The target is a DUF3347 domain-containing protein from Dysgonomonas.

Target sequence: MKAVDLRKSVVLVFTILLSSMAAFAQNDKRTEAAKEAATLLTNTMAESLDLTQDQKEAVAKYNTAYTMVLFTTTPLSDDMVKEFDSTLDTNLKGVLNDEQYTIWSEKKNDWLTIIKQKVPKEELPE

Starting antibody Fv (VH and VL, each numbered sequentially): VH: QVQLVQSGAEVKKPGASVKVSCKASGYLPLADDINWVRQAPGQGLEWMGSIFIGDGDTQYDKKFQGRVTMTRDTSISTAYMELSRLRSDDTAVYYCARFSLFGPNSGQSAVWGQGTTVTVSS VL: DIQMTQSPSFLSASVGDRVTITCRASQGRSDQFAWYQQKPEKAPKRLIYAASNLDSGVPSRFSGSGSGTEFTLTISSLQPEDFATYYCQQDFFARYTFGQGTKLEIK

Nothing here has been measured in an assay: all structures and effects on binding are a model's predictions.

## Candidate 1

What happens when VH Phe52 in CDR-H2 and VH Phe102 in CDR-H3 both change to Tyr?

Result: The candidate ranks far worse, and the starting design remains the parent. In the parent, VH Phe52 lies against target Thr64, Ala65 and Met68, and VH Phe102 against target Ala65, Tyr66, Val69, Thr87 and Leu88. The candidate cannot be placed reliably, so its contacts are unknown. Burying a hydroxyl on these largely nonpolar surfaces may be costly, but neither replacement can be blamed individually.

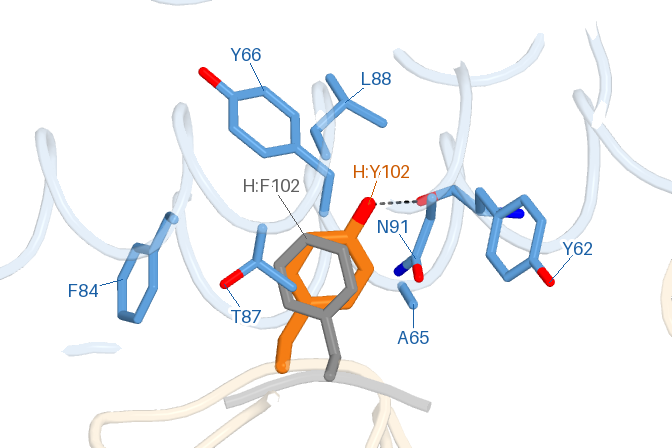
VH Phe102 to Tyr near target Tyr66, Phe84 and Leu88, with the old side chain gray, the new one orange and target residues blue. In every panel, a dashed line is a polar contact in that particular model; the text goes by what most predictions agree on, which may be fewer bonds.

## Candidate 2

How does VL Arg29 to Tyr in CDR-L1 fare alongside VL Phe93 to Val in CDR-L3?

Result: Predicted binding is about the same, and the parent stays. Like Arg, VL Tyr29 only grazes target Gly94 and Val95, adding a faint touch on Asp54. VL Phe93 covers target Asp54, Gln55, Ala58 and Val95, whereas the smaller Val meets Glu57 and Ala58. Neighboring VL Phe92 picks up target Asp54, which may compensate.

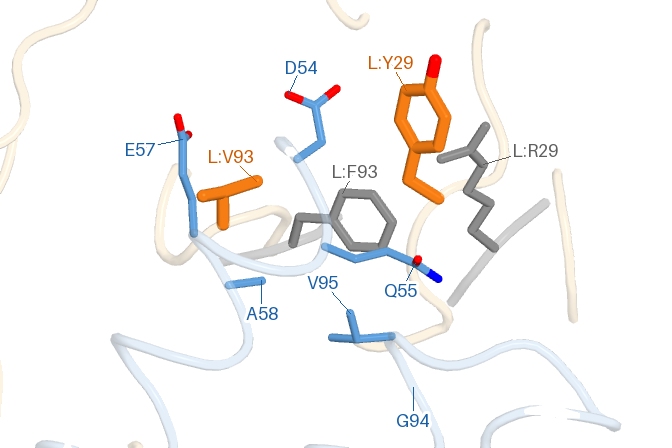
VL Phe93 to Val and VL Arg29 to Tyr, with target Asp54, Glu57, Ala58, Gly94 and Val95.

## Candidate 3

What about VL Arg29 to Lys with VL Phe93 to Leu?

Result: This pair is expected to give a stronger binder, and both replacements are carried forward. Where Arg makes only glancing contact, VL Lys29 rests on target Gly94 and hydrogen-bonds to the backbone of target Leu96. VL Leu93 gives up target Asp54 and Gln55 but keeps Ala58 and Val95, natural partners for an aliphatic side chain. Either replacement, or both, could supply the gain.

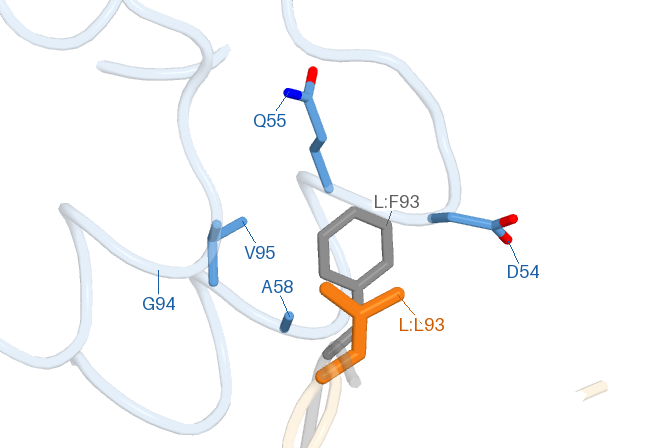
VL Phe93 to Leu beside target Asp54, Gln55, Ala58 and Val95.

## Candidate 4

What is the effect of VH Leu101 to Phe in CDR-H3?

Result: Predicted binding is weaker, so Leu stays. VH Leu101 sits against target Ala65, while Phe loses that contact and only skims target Thr87. Both are hydrophobic, which suggests that the larger, flat ring is a poorer fit in shape.

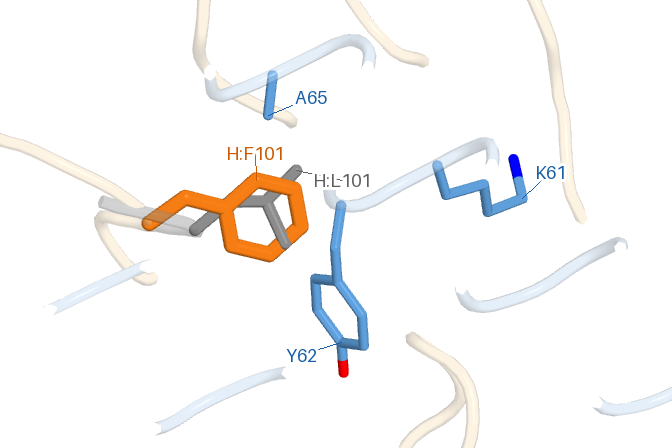
VH Leu101 to Phe with target Lys61, Tyr62 and Ala65.

## Candidate 5

How does VH Asn105 to Ser, also in CDR-H3, compare with the parent?

Result: It is inferior by the score and is not kept. VH Asn105 hardly reaches target Glu83, whereas Ser forms a hydrogen bond to it. The contacts do not explain the loss, and an added hydrogen bond evidently does not guarantee a better rank.

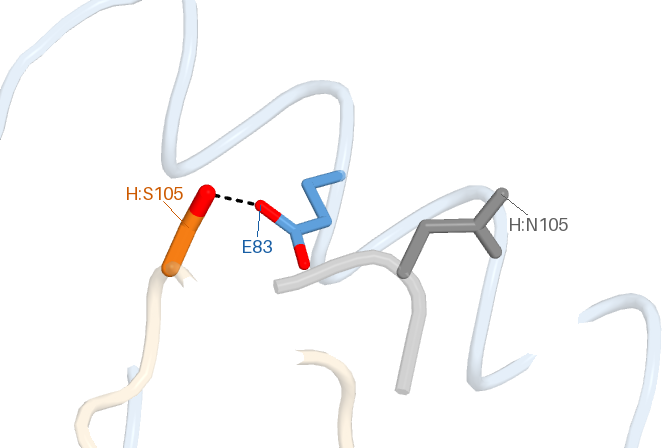
VH Asn105 to Ser near target Glu83, with the old binder laid onto the new pose.

## Candidate 6

What follows from combining VH Phe52 to Ile with VL Lys29 to Tyr?

Result: The combination is predicted to destabilize the complex, and the parent stands. VH Ile52 meets target Lys61 in place of Thr64 and Ala65. VL Tyr29 just brushes target Gly94 and lacks the hydrogen bond that Lys makes to target Leu96. Either loss could outweigh the new contact between VL Ala94 and target Tyr62.

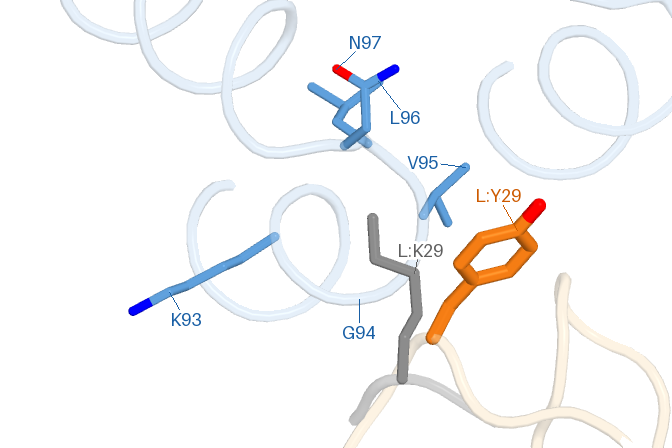
VL Lys29 to Tyr beside target Gly94, Val95 and Leu96.

## Candidate 7

Where does VH Phe52 to Leu rank?

Result: It ranks far better and becomes the parent. VH Leu52 keeps target Thr64 but no longer lies against Ala65. Meanwhile, VH Asp33 settles against target Lys61, and VH Asp55 against target Thr64. The smaller hydrophobic side chain may let its neighbors approach the helix more closely, so that the benefit arises around the replaced residue.

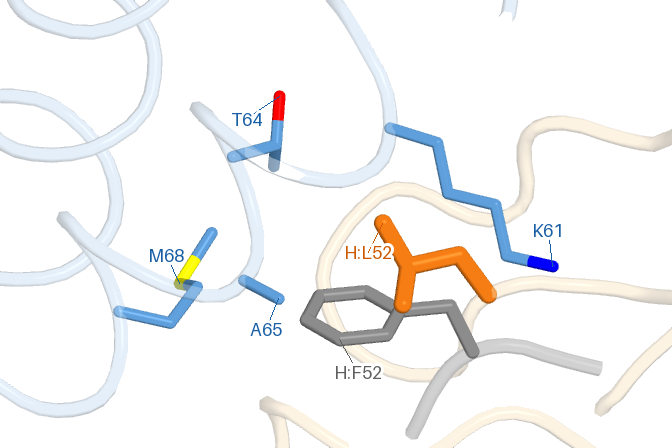
VH Phe52 to Leu with target Lys61, Thr64, Ala65 and Met68.

## Candidate 8

What does VL Arg95 to Gly do in CDR-L3?

Result: Predicted binding is far weaker, and Arg is retained. VL Arg95 lightly touches target Glu57, while Gly has no lasting contact. The backbone of VL Ala94 gains a hydrogen bond to target Lys61, but VH Leu30 loses target Met68. The large penalty may reflect lost charge attraction, a loop made more flexible by Gly, or both.

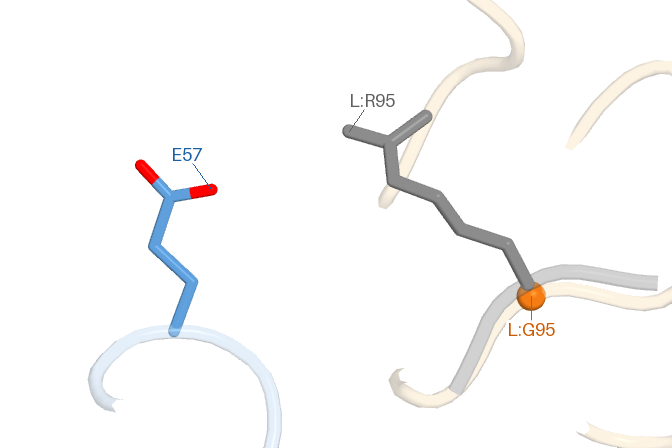
VL Arg95 to Gly near target Glu57.

## Candidate 9

How does the complex respond to VL Asp91 to Asn in CDR-L3?

Result: The replacement is predicted to stabilize the complex and is carried forward. Both side chains hydrogen-bond to target Tyr62, and VH Leu101 now also lies against target Lys61. A neutral amide generally costs less to remove from water than a carboxylate, so Asn may make the bond more cheaply.

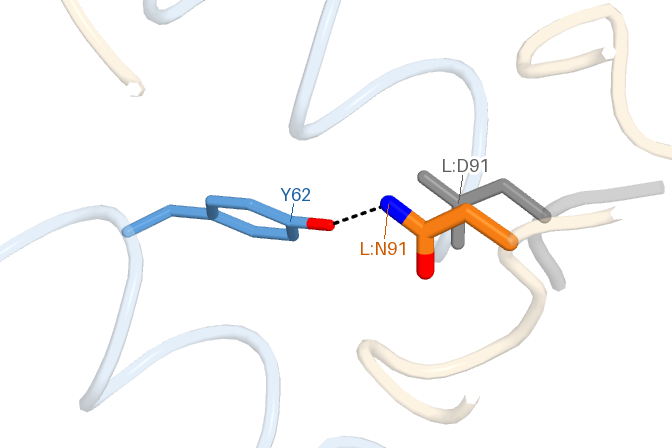
VL Asp91 to Asn beside target Tyr62.

## Candidate 10

What comes of VH Pro29 to Ser in CDR-H1 together with VH Phe99 to Gln in CDR-H3?

Result: The candidate is superior by the score and becomes the parent. Neither old residue contacts the target consistently, nor does VH Gln99, and VH Ser29 only grazes target Val69. Elsewhere, VH Leu30 gains target Thr72, VH Leu52 trades target Lys61 for Ala65, and VL Leu93 gains target Asp54. This suggests an indirect effect on loop shape, which cannot be assigned to either replacement alone.

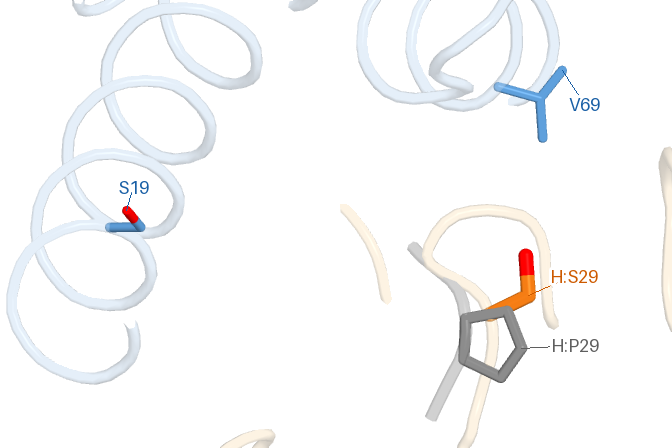
VH Pro29 to Ser with target Ser19 and Val69.

## Candidate 11

What happens when VH Gln108 to Glu adds a negative charge to CDR-H3?

Result: The rank is essentially unchanged, and the parent keeps Gln. Neither side chain has a steady partner on the target, so the charge probably sits too far away to matter.

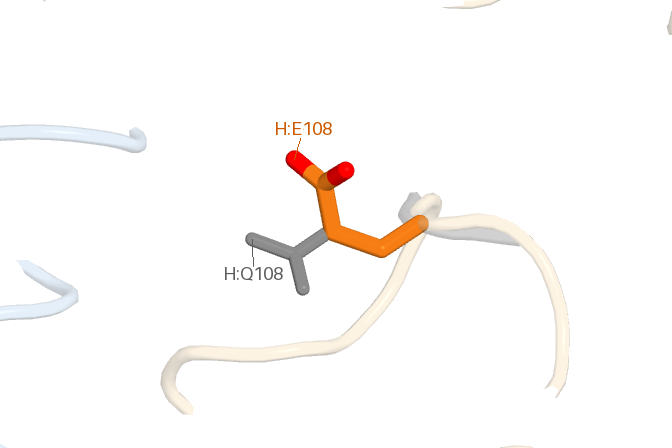
VH Gln108 to Glu, with the old binder laid onto the new pose and no target residue close enough to draw.

## Candidate 12

How do VH Leu101 to Tyr and VL Leu93 to Lys fare together?

Result: The candidate is expected to be a much weaker binder and is set aside. VH Tyr101 keeps target Ala65 but exchanges Lys61 for Tyr62. VL Leu93 fits against target Asp54, Gln55 and Val95, whereas Lys only skims these and Ala58.

Although VH Gln59 and VL Ala94 gain target Lys61, VH Leu52 loses target Ala65, VH Phe102 loses target Leu88, and VL Asn91 loses its bond to target Tyr62. The added bulk, the added charge or both may unsettle the wider interface.

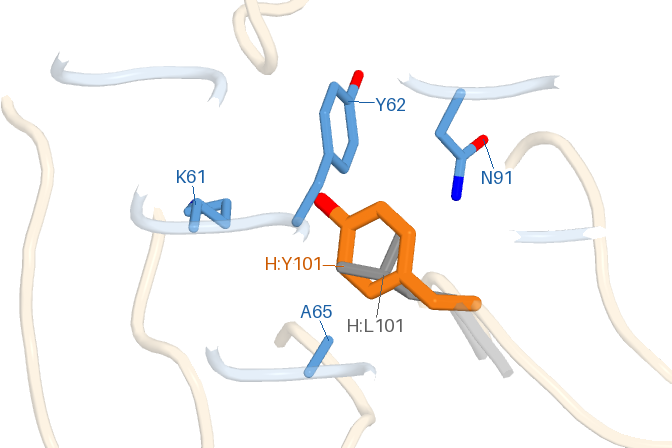
VH Leu101 to Tyr among target Lys61, Tyr62, Ala65 and Asn91.

## Candidate 13

What is the effect of VL Ala94 to Met in CDR-L3?

Result: Predicted binding holds about level, and Ala stays. VL Ala94 contacts target Ala58 and Tyr62, while the longer Met reaches Lys61 and Tyr62. Any benefit may be offset elsewhere, since VH Leu52 loses target Ala65 and VL Asn91 no longer hydrogen-bonds to target Tyr62.

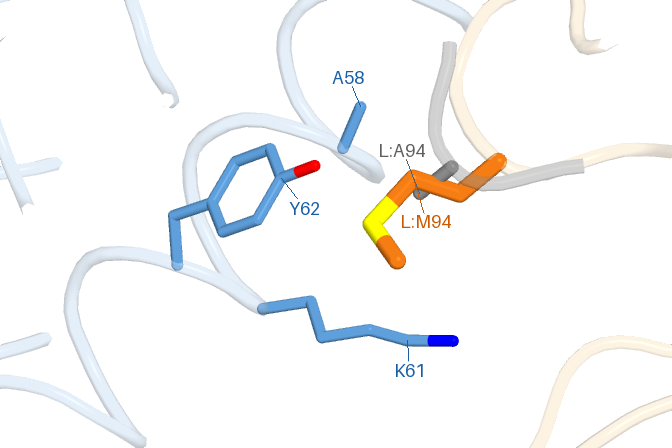
VL Ala94 to Met with target Ala58, Lys61 and Tyr62.

## Candidate 14

Where does VH Gly54 to Tyr in CDR-H2 rank when paired with VL Arg95 to Gly?

Result: The pair ranks far worse, and neither is kept. In the parent, VH Gly54 lightly touches target Lys35 and Met68, and VL Arg95 now forms a salt bridge with target Glu57. The candidate's position on the target is too uncertain to yield contacts. Given Candidate 8, losing Arg may be enough to explain the drop, leaving the effect of Tyr unknown.

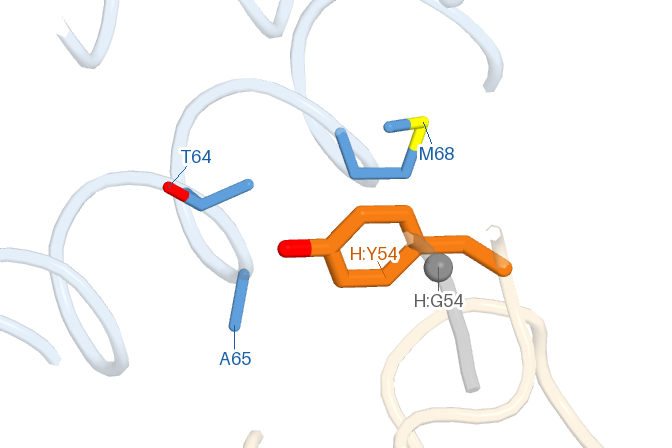
VH Gly54 to Tyr near target Thr64, Ala65 and Met68.

## Candidate 15

What follows from VH Gly54 to Val with VL Leu93 to Asp?

Result: They are predicted to destabilize the complex greatly, so the parent stands. VH Val54 makes fuller contact with target Met68 than Gly does. VL Asp93 gives up target Asp54, Gln55 and Val95 for a hydrogen bond between its backbone and that of target Gly94.

VL Lys29 and VL Gln32 gain bonds to the target backbone at Val95 and Thr90, respectively. However, VH Leu30 loses target Thr72, VH Asp55 loses target Thr64, and VH Leu52 shifts from target Ala65 to Lys61. Repulsion from target Asp54 and crowding by VH Val54 are both plausible causes.

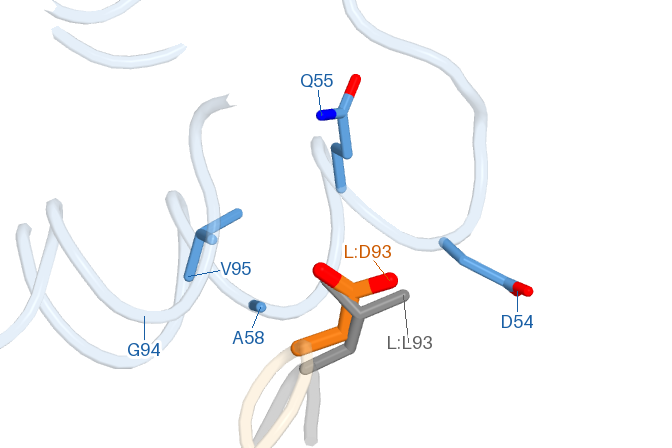
VL Leu93 to Asp with target Asp54, Gln55, Gly94 and Val95.

## Candidate 16

How does VH Leu52 to Phe fare with VH Ala110 to Ser in CDR-H3?

Result: The candidate is far inferior by the score and is dropped. VH Phe52 meets target Thr64 and Ala65 as Leu does, and VH position 110 has no lasting target contact either way. Yet VH Asp55 loses target Thr64, VL Leu93 loses target Asp54, and the salt bridge from VL Arg95 to target Glu57 breaks. Candidate 7 points to the bulkier Phe as the likelier cause.

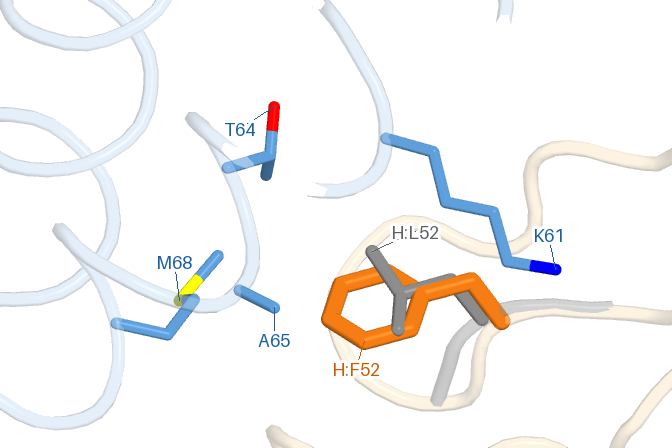
VH Leu52 to Phe beside target Lys61, Thr64, Ala65 and Met68.

## Candidate 17

What does VL Leu93 to Val do on its own?

Result: It ranks about the same, and the parent keeps Leu. VL Val93 retains target Asp54 and Gln55 but loses target Val95. That contact appears dispensable here, at least while the side chain remains aliphatic.

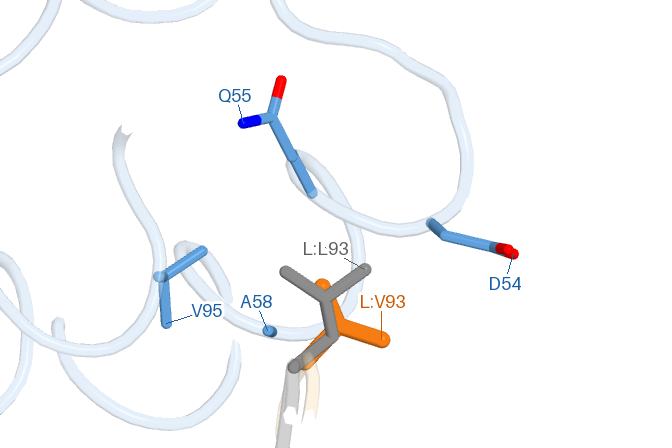
VL Leu93 to Val with target Asp54, Gln55, Ala58 and Val95.

## What the predictions favor

The best design is Candidate 10, which ranks far better than the start. It carries VH Pro29 to Ser, Phe52 to Leu and Phe99 to Gln, plus VL Arg29 to Lys, Asp91 to Asn and Phe93 to Leu.

Final sequence: VH: QVQLVQSGAEVKKPGASVKVSCKASGYLSLADDINWVRQAPGQGLEWMGSILIGDGDTQYDKKFQGRVTMTRDTSISTAYMELSRLRSDDTAVYYCARQSLFGPNSGQSAVWGQGTTVTVSS VL: DIQMTQSPSFLSASVGDRVTITCRASQGKSDQFAWYQQKPEKAPKRLIYAASNLDSGVPSRFSGSGSGTEFTLTISSLQPEDFATYYCQQNFLARYTFGQGTKLEIK

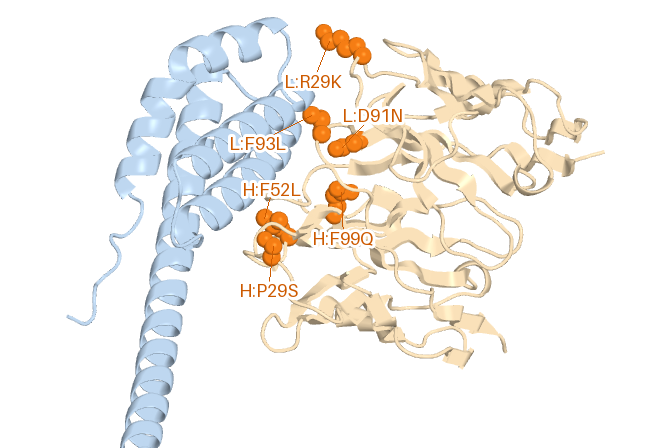
The whole final complex, with the target pale blue, the binder pale orange and side chains that differ from the start as orange spheres.

On this helical surface, the predictions favor hydrophobic side chains of closely matched size. VH Phe102 spans target Ala65, Tyr66, Val69, Phe84, Thr87 and Leu88, and VH Leu30 covers target Met68 and Thr72. Around target Ala65, Leu is preferred to Phe at both VH 52 and VH 101. At VL 93, Leu and Val serve about equally.

Polar contacts complete the modelled interface: VH Asp33 and VH Ser50 hold target Lys61, positive VL Arg95 pairs with target Glu57, and neutral Asn is preferred to Asp at VL 91, opposite target Tyr62. VL Lys29, VH Ser29 and VH Gln99 are supported only as parts of paired replacements.

The predictions argue against Phe at VH 52 or 101, Ser at VH 105 and Gly at VL 95. Less certainly, because the evidence comes from pairs, they also disfavor Tyr at VH 52, 101 or 102, added bulk at VH 54 and a charge at VL 93.